# Minibinder design against a Chloroflexota winged helix protein

A helical tyrosine, offering both an aromatic face and a hydrogen-bonding hydroxyl, marks this site on a winged helix DNA-binding domain-containing protein from Chloroflexota.

Target sequence: MDEVAALAGLDRLIHCPGRLAILAGCESADFTYLLQATQQNRGRVSKNLTALEGGGYVEITKRFRGRVPNTNVKLTPNGRRAFRRYRRQYRKLMDRLDREDSRS

Starting binder, 89 residues: GRFKRMLKKIFARLSKDERKEVFPDPKELKKVVDEVGDVFDSGASRAKQRKAQKKLAKKFEKAKSPAAKEAKEYVTIFLEGAIELGLNQ

The two are predicted to dock like this:
């Protein structure tokens, strides 16, 4: 199997720099932490979270404590499973490259 | 190693003209791909990996053809995966 095609076939909702960074950075995190951890601006993080929520991979809980917004992001069971599958497929790709590289 | 091999496979999908959009000199393409691949294949620090990733990504800033832009996406995602998933050689 073509390794580049295998890379292109990974979960497209996860296989995006901004979304991969979010999923790798948290099981459960508030929005402010994600801004710092992913080094994305507020708009980009918000757009990526909306996409992940739309795919059922994260759950977003929004509320106000007084006047301060509090947004928490948590991986759903589906999101956790999809991310584990993504990691497994990525590792298999790396293992295939190793086998090709270990010629005499 | 595996990172250098994958980077070479990504660039091999481009035509000669498409590769020139990213690297006008083919010797520089080989040099940069080898350097970046070695950083990731050696299991260098996350900071060194980020620096190498940025160096290669900067070369794609002038990419205009659909194929060169697609290659930019593959390189970016592949290296980001290595950094974010904590995968060493």
């Amino acid at each position: 199997m073509d390794e580049v095609a295998a890379l292109a076939g990974l979960d497209r909702l996860i296989h995006c720099p901004g979304r991969l960074a979010i999923l790798a950075g948290c099981e459960s995190a508030d929005f402010t932490y994600l801004l710092q951890a992913t080094q994305q601006n507020r708009g980009r993080v918000s757009k990526n979270l909306t996409a992940l929520e739309g795919g059922g991979y994260v759950e977003i809980t929004k509320r106000f404590r007084g006047r301060v917004p509090n947004t928490n992001v948590k991986l759903t069971p589906n999101g956790r499973r999809a991310f584990r599958r993504y990691r497994r497929q990525y590792r298999k790709l790396m293992d295939r490259l190793d086998r090709e590289d270990s010629r005499s | 190693g595996r990172f250098k091999r994958m980077l070479k496979k990504i660039f091999a999908r481009l035509s000669k003209d498409e590769r020139k959009e990213v690297f006008p000199d083919p010797k520089e393409l080989k040099k940069v791909v080898d350097e970046v691949g070695d950083v990731f294949d050696s299991g260098a620090s996350r900071a060194k990996q980020r620096k190498a990733q940025k160096k290669l990504a900067k070369k794609f800033e002038k990419a205009k053809s659909p194929a060169a832009k697609e290659a930019k996406e593959y390189v970016t995602i592949f290296l980001e995966g290595a950094i974010e998933l904590g995968l060493n050689q």

All structures and binding outcomes here are computed, not measured.

The tyrosine is target Y90, which meets binder F78, A82 and L85 in helix 5 and L87 in the following loop. Helix 5 also runs past target H15, C16 and P17. Binder helix 1 covers target V4, L7, M94 and L97 and forms salt bridges with the acidic residues around them. Every mutation below is in the binder, and the starting design is the first running best.

1. With E73->K, the binder is predicted to bind about as strongly as the running best. In helix 5, a salt bridge to target R12 gives way to neighbouring positive charges, so that bridge appears to contribute little. E73 stays.

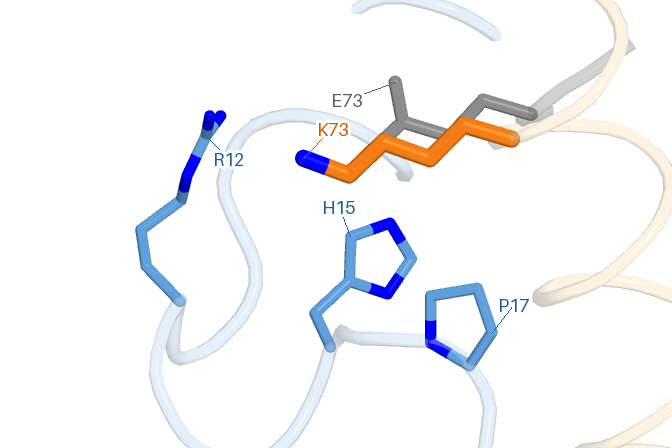
E73->K near target R12, H15 and P17, with the old side chain gray, the new one orange and target residues blue. Each close-up shows one of several predicted models, with close polar atoms joined by dashes; a bond that most other predictions lack is treated as absent in the text.

2. Modelling L87->W suggests essentially unchanged binding. The loop leucine touches target Y90, and tryptophan also reaches R91 and M94. The wider coverage brings no evident benefit, and L87 stays.

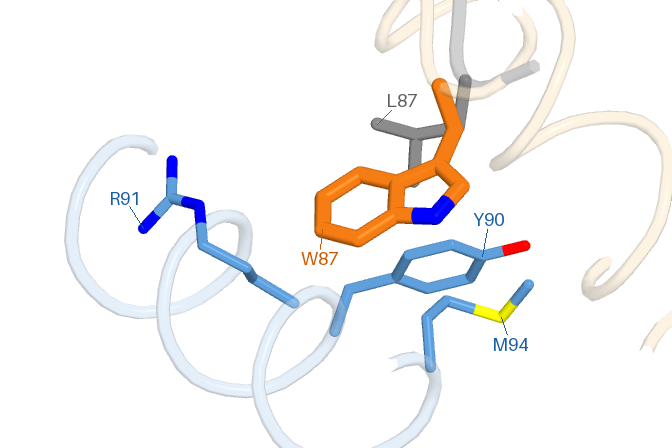
L87->W beside target Y90, R91 and M94.

3. Owing to R2->S, R13->Y and L85->V, the predicted complex weakens. The helix 1 arginines originally pair with target D98 and D2, while L85 nestles among target F83, Y86, R87 and Y90. The variant cannot be placed reliably; lost charge pairing and a shorter hydrophobic side chain are plausible but inseparable causes. None is kept.

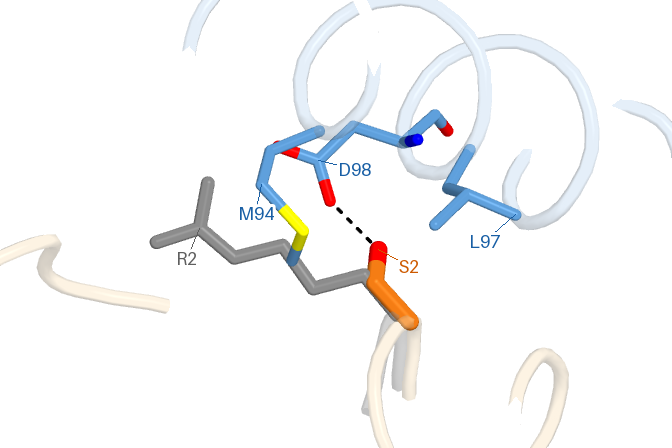
R2->S beside target M94, L97 and D98.

4. The predicted binding verdict on R2->N is steady. Asparagine still lies against target M94, L97 and D98, and trades the D98 salt bridge for hydrogen bonds to D98 and the M94 backbone. These may compensate for the missing charge. R2 stays.

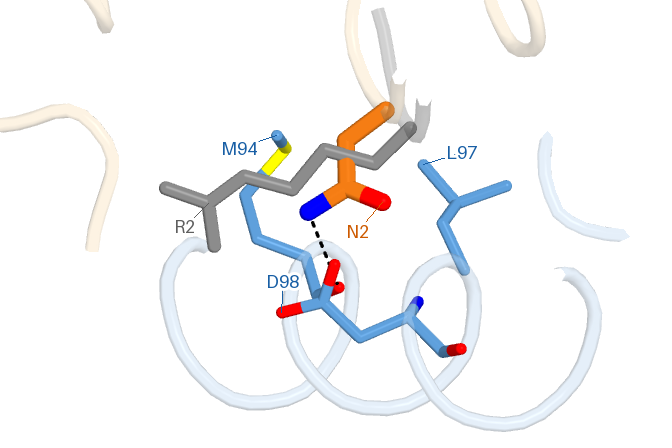
R2->N beside target M94, L97 and D98.

5. The G81->R variant is expected to bind more weakly than the running best. Glycine in helix 5 only grazes target L20 and Y90. Arginine yields no dependable bound arrangement, perhaps because a long, charged side chain cannot fit there. G81 stays.

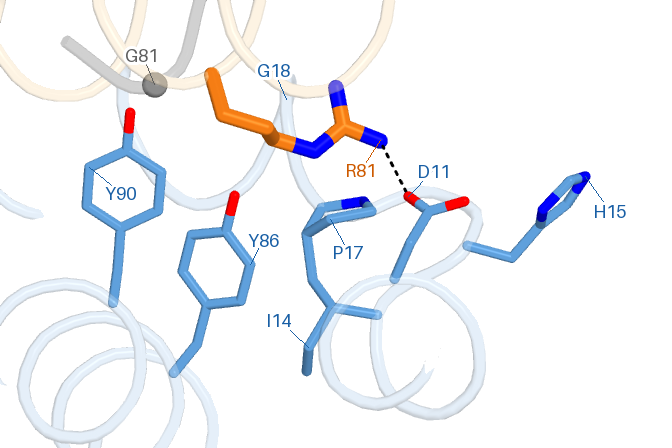
G81->R among target residues including H15, P17, Y86 and Y90.

6. Modelling R2->H, R5->P and A82->F suggests far poorer binding. The arginines had bridged to target D98 and E100, and the A82 backbone had hydrogen-bonded to target Y90. Proline may disrupt helix 1 and phenylalanine may crowd Y90, but there is no trustworthy structure to check. All are dropped.

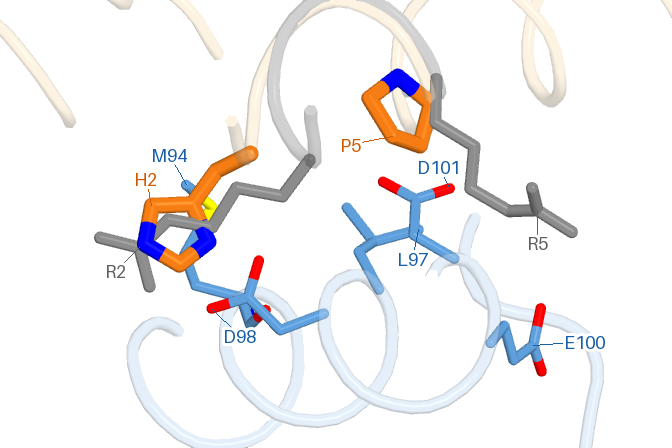
R2->H and R5->P near target M94, L97, D98, E100 and D101.

7. Owing to I77->N, the predicted complex strengthens greatly. Isoleucine in helix 5 rests against target H15, C16 and P17; asparagine keeps the H15 contact and hydrogen-bonds to its backbone. A compact polar group seems to suit that backbone better than a branched hydrocarbon. Elsewhere, binder I10 gains target V4 and binder Y74 loses target A8. This variant becomes the running best.

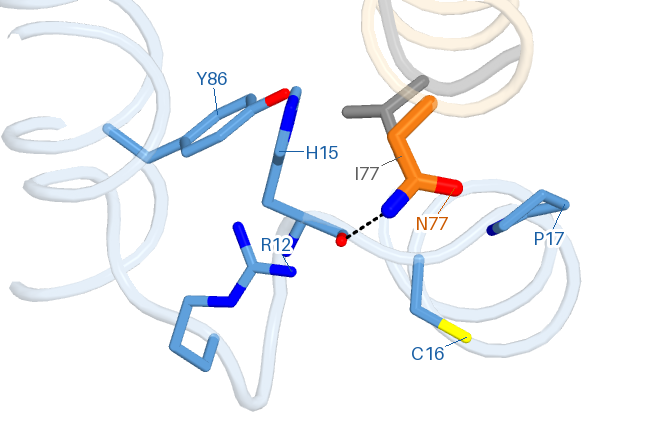
I77->N near target R12, H15, C16, P17 and Y86.

8. For M6->L, N77->A and G81->A together, the computed verdict is little change. Leucine in helix 1 keeps target L7 and L97 and gains M94, but gives up E3, V4 and L93. Binder A77 touches target H15, C16 and P17 without the hydrogen bond, while the binder Y74 backbone now bonds to H15. Binder A81 settles against target L20, Y86 and Y90. Gains may offset losses, and the running best stands.

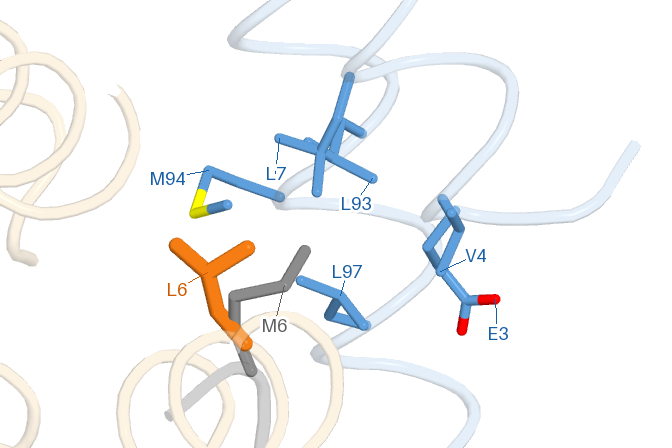
M6->L among target E3, V4, L7, L93, M94 and L97.

9. With F3->M, G81->A and L87->A, predicted binding roughly matches the running best. Binder positions 3 and 87 loosen their hold on target M94 and Y90 respectively. A81 meets Y90, while binder F78 loses its backbone hydrogen bond to it. The exchanges seem tolerated together, but none is adopted.

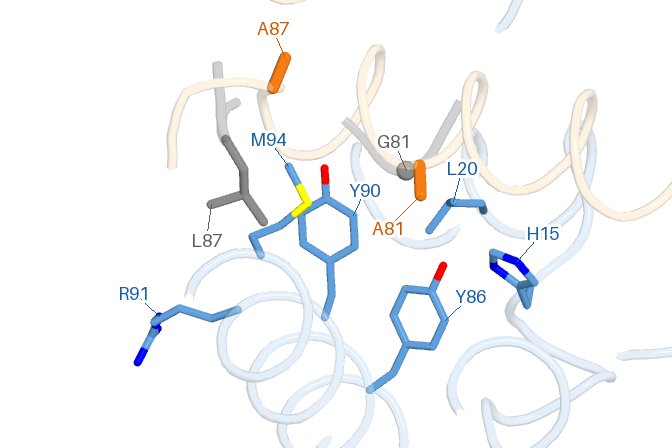
G81->A and L87->A near target residues including L20, Y86, Y90 and M94.

10. Modelling Y74->L suggests poorer binding. This helix 5 position shifts from target V4 to L7 and A8, and binder M6 and I10 lose V4 as well. The aromatic ring may organize the hydrophobic cluster around that valine. Y74 stays.

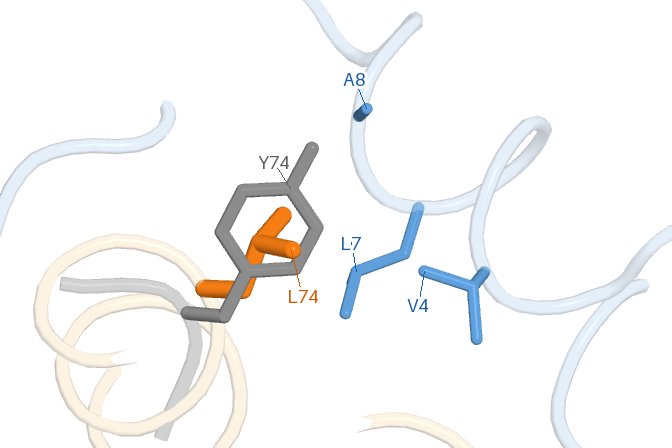
Y74->L beside target V4, L7 and A8.

11. With G81->A alone, the predicted complex holds about as before. The added methyl leans on target Y90, and binder N77 gains contact with target P17. There appears to be room for alanine, unlike arginine, but no advantage. G81 stays.

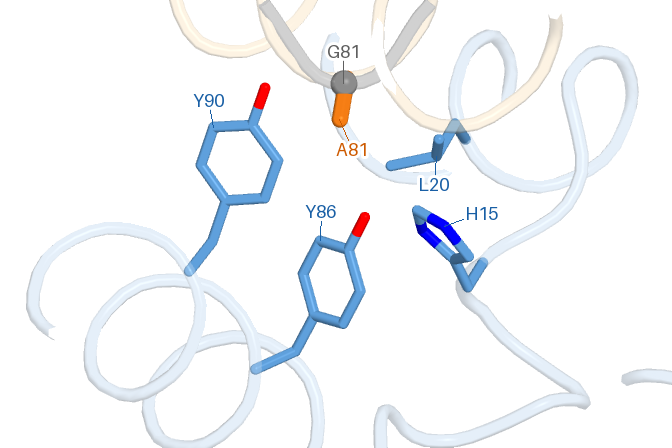
G81->A near target H15, L20, Y86 and Y90.

12. The verdict on R5->S, E80->W and G81->Y is much worse predicted binding. In the running best, R5 pairs with target D101 and bonds to the L97 backbone, while E80 in helix 5 lies against target P17 and L20. No credible complex emerges. Adjacent aromatics may overfill the interface, though losing R5 could also matter. All are discarded.

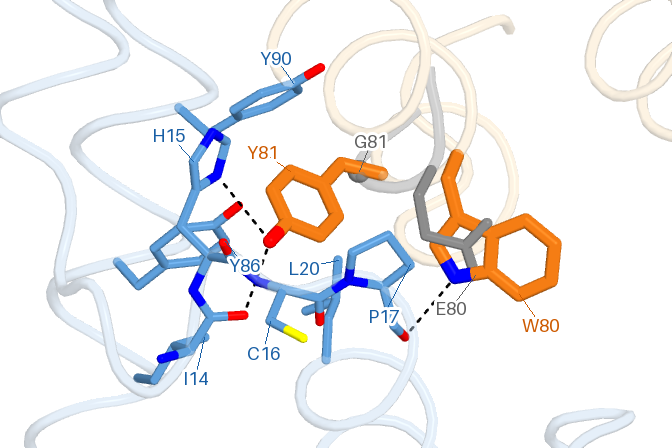
E80->W and G81->Y among target residues including P17, L20, Y86 and Y90.

13. Carrying K9->L, E80->L and A82->G, the binder is expected to bind more weakly than the running best. Position 9 in helix 1 loses salt bridges to target E3 and E100, and position 80 keeps target P17 but loses L20. G82 preserves the backbone bond to target Y90. Lost charge pairing or a more flexible helix 5 could be responsible. None is kept.

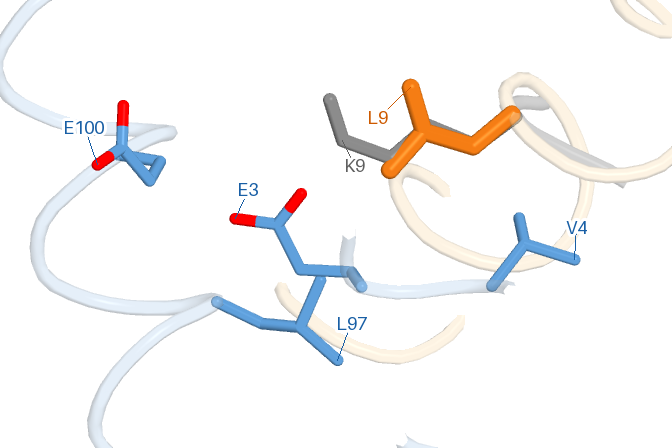
K9->L near target E3, V4, L97 and E100.

14. Modelling P24->K, E80->A and L87->M suggests better binding. Loop position 24 makes no lasting target contact either way. Alanine keeps target P17 but loses L20, and the flexible methionine extends from target Y90 to R91. Tryptophan also reached R91 without benefit, so the contacts do not settle which mutation helps. All three join N77 in the new running best.

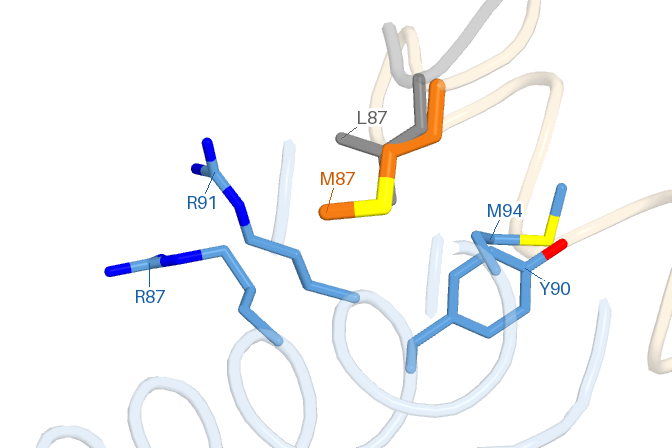
L87->M beside target R87, Y90, R91 and M94.

15. Owing to N77->F, the predicted complex weakens sharply. Phenylalanine touches target H15, C16 and P17, as isoleucine did, and forfeits the backbone hydrogen bond. Since alanine was tolerated alongside other mutations, hydrophobic bulk may matter as much as the missing bond. N77 stays.

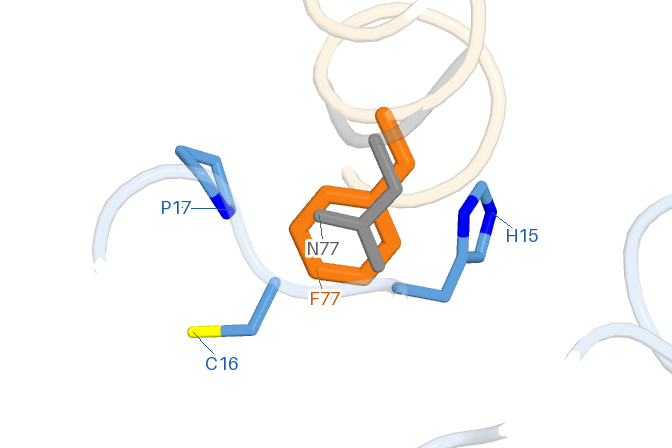
N77->F beside target H15, C16 and P17.

16. For I10->V, F78->Y and A80->M, the computed verdict is far weaker binding. Beforehand, I10 touches target V4, A80 touches target P17, and F78 sits among target L7, Y90 and M94. The variant's placement is uncertain. Burying a hydroxyl in that hydrophobic pocket could be costly, but the mutations are not tested separately. All are dropped.

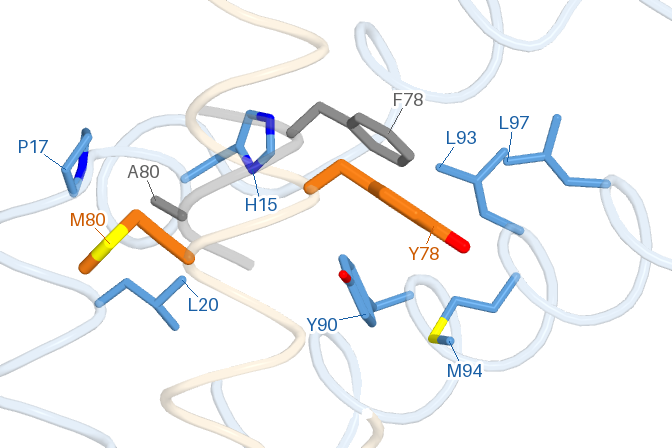
F78->Y and A80->M near target residues including P17, L20, Y90 and M94.

17. The R2->I variant is predicted to bind less tightly than the running best. Isoleucine still covers target M94, L97 and D98 but cannot pair with D98, and the bridge from binder E73 to target R12 also disappears. Given that asparagine was tolerated, D98 seems to need a polar partner. R2 stays.

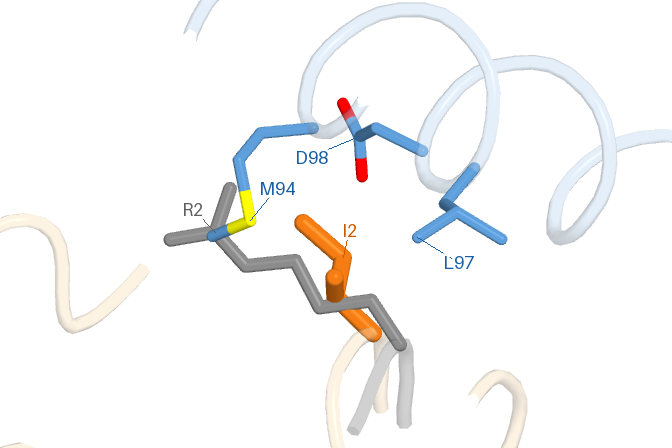
R2->I beside target M94, L97 and D98.

18. Modelling T76->F suggests poorer binding. Threonine in helix 5 sits against target P17, whereas the larger ring only brushes it. A short side chain probably fits beside this proline more readily. T76 stays.

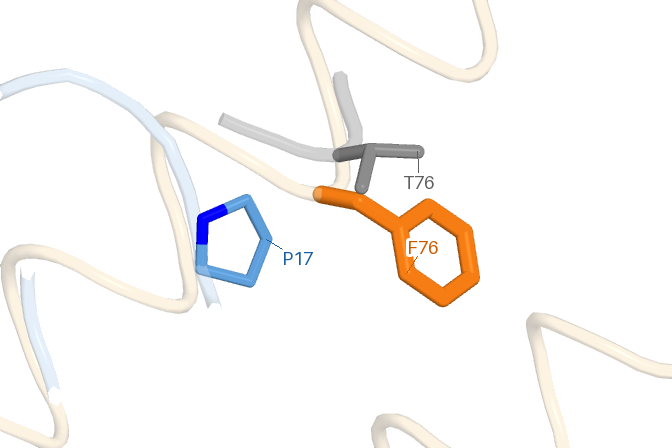
T76->F beside target P17.

The best design overall is variant 14, carrying P24->K, I77->N, E80->A and L87->M. It is predicted to bind far better than the start, with a confidently modelled interface.

Final sequence: GRFKRMLKKIFARLSKDERKEVFKDPKELKKVVDEVGDVFDSGASRAKQRKAQKKLAKKFEKAKSPAAKEAKEYVTNFLAGAIELGMNQ

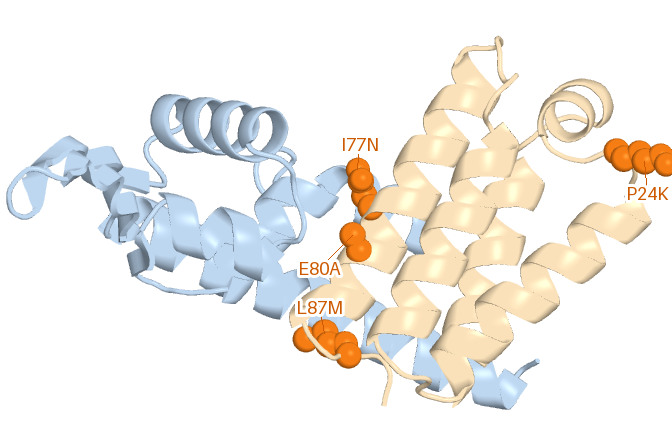
The final complex, with the target pale blue, the binder pale orange and side chains that differ from the start as orange spheres.

The predictions favor a binder that covers the target's hydrophobic surface from V4 and L7 to Y90 and M94 while satisfying the polar groups around it. The clearest preference is for asparagine at binder position 77, bonded to the target H15 backbone, over isoleucine or phenylalanine. They also favor tyrosine over leucine at 74, threonine over phenylalanine at 76, glycine or alanine at 81, and arginine or asparagine at 2, facing target D98.

Binder F78 and L85 supply hydrophobic contact around target Y90, and binder R5, K9 and R13 pair with the acidic rim. These look worth keeping, though the evidence comes only from combined mutations, as it does for K24, A80 and M87. Positions 73 and 87 appear tolerant. The predictions argue against bulky side chains at 76, 77 and 81, and against stripping helix 1 of its polar partners for the target's acidic residues.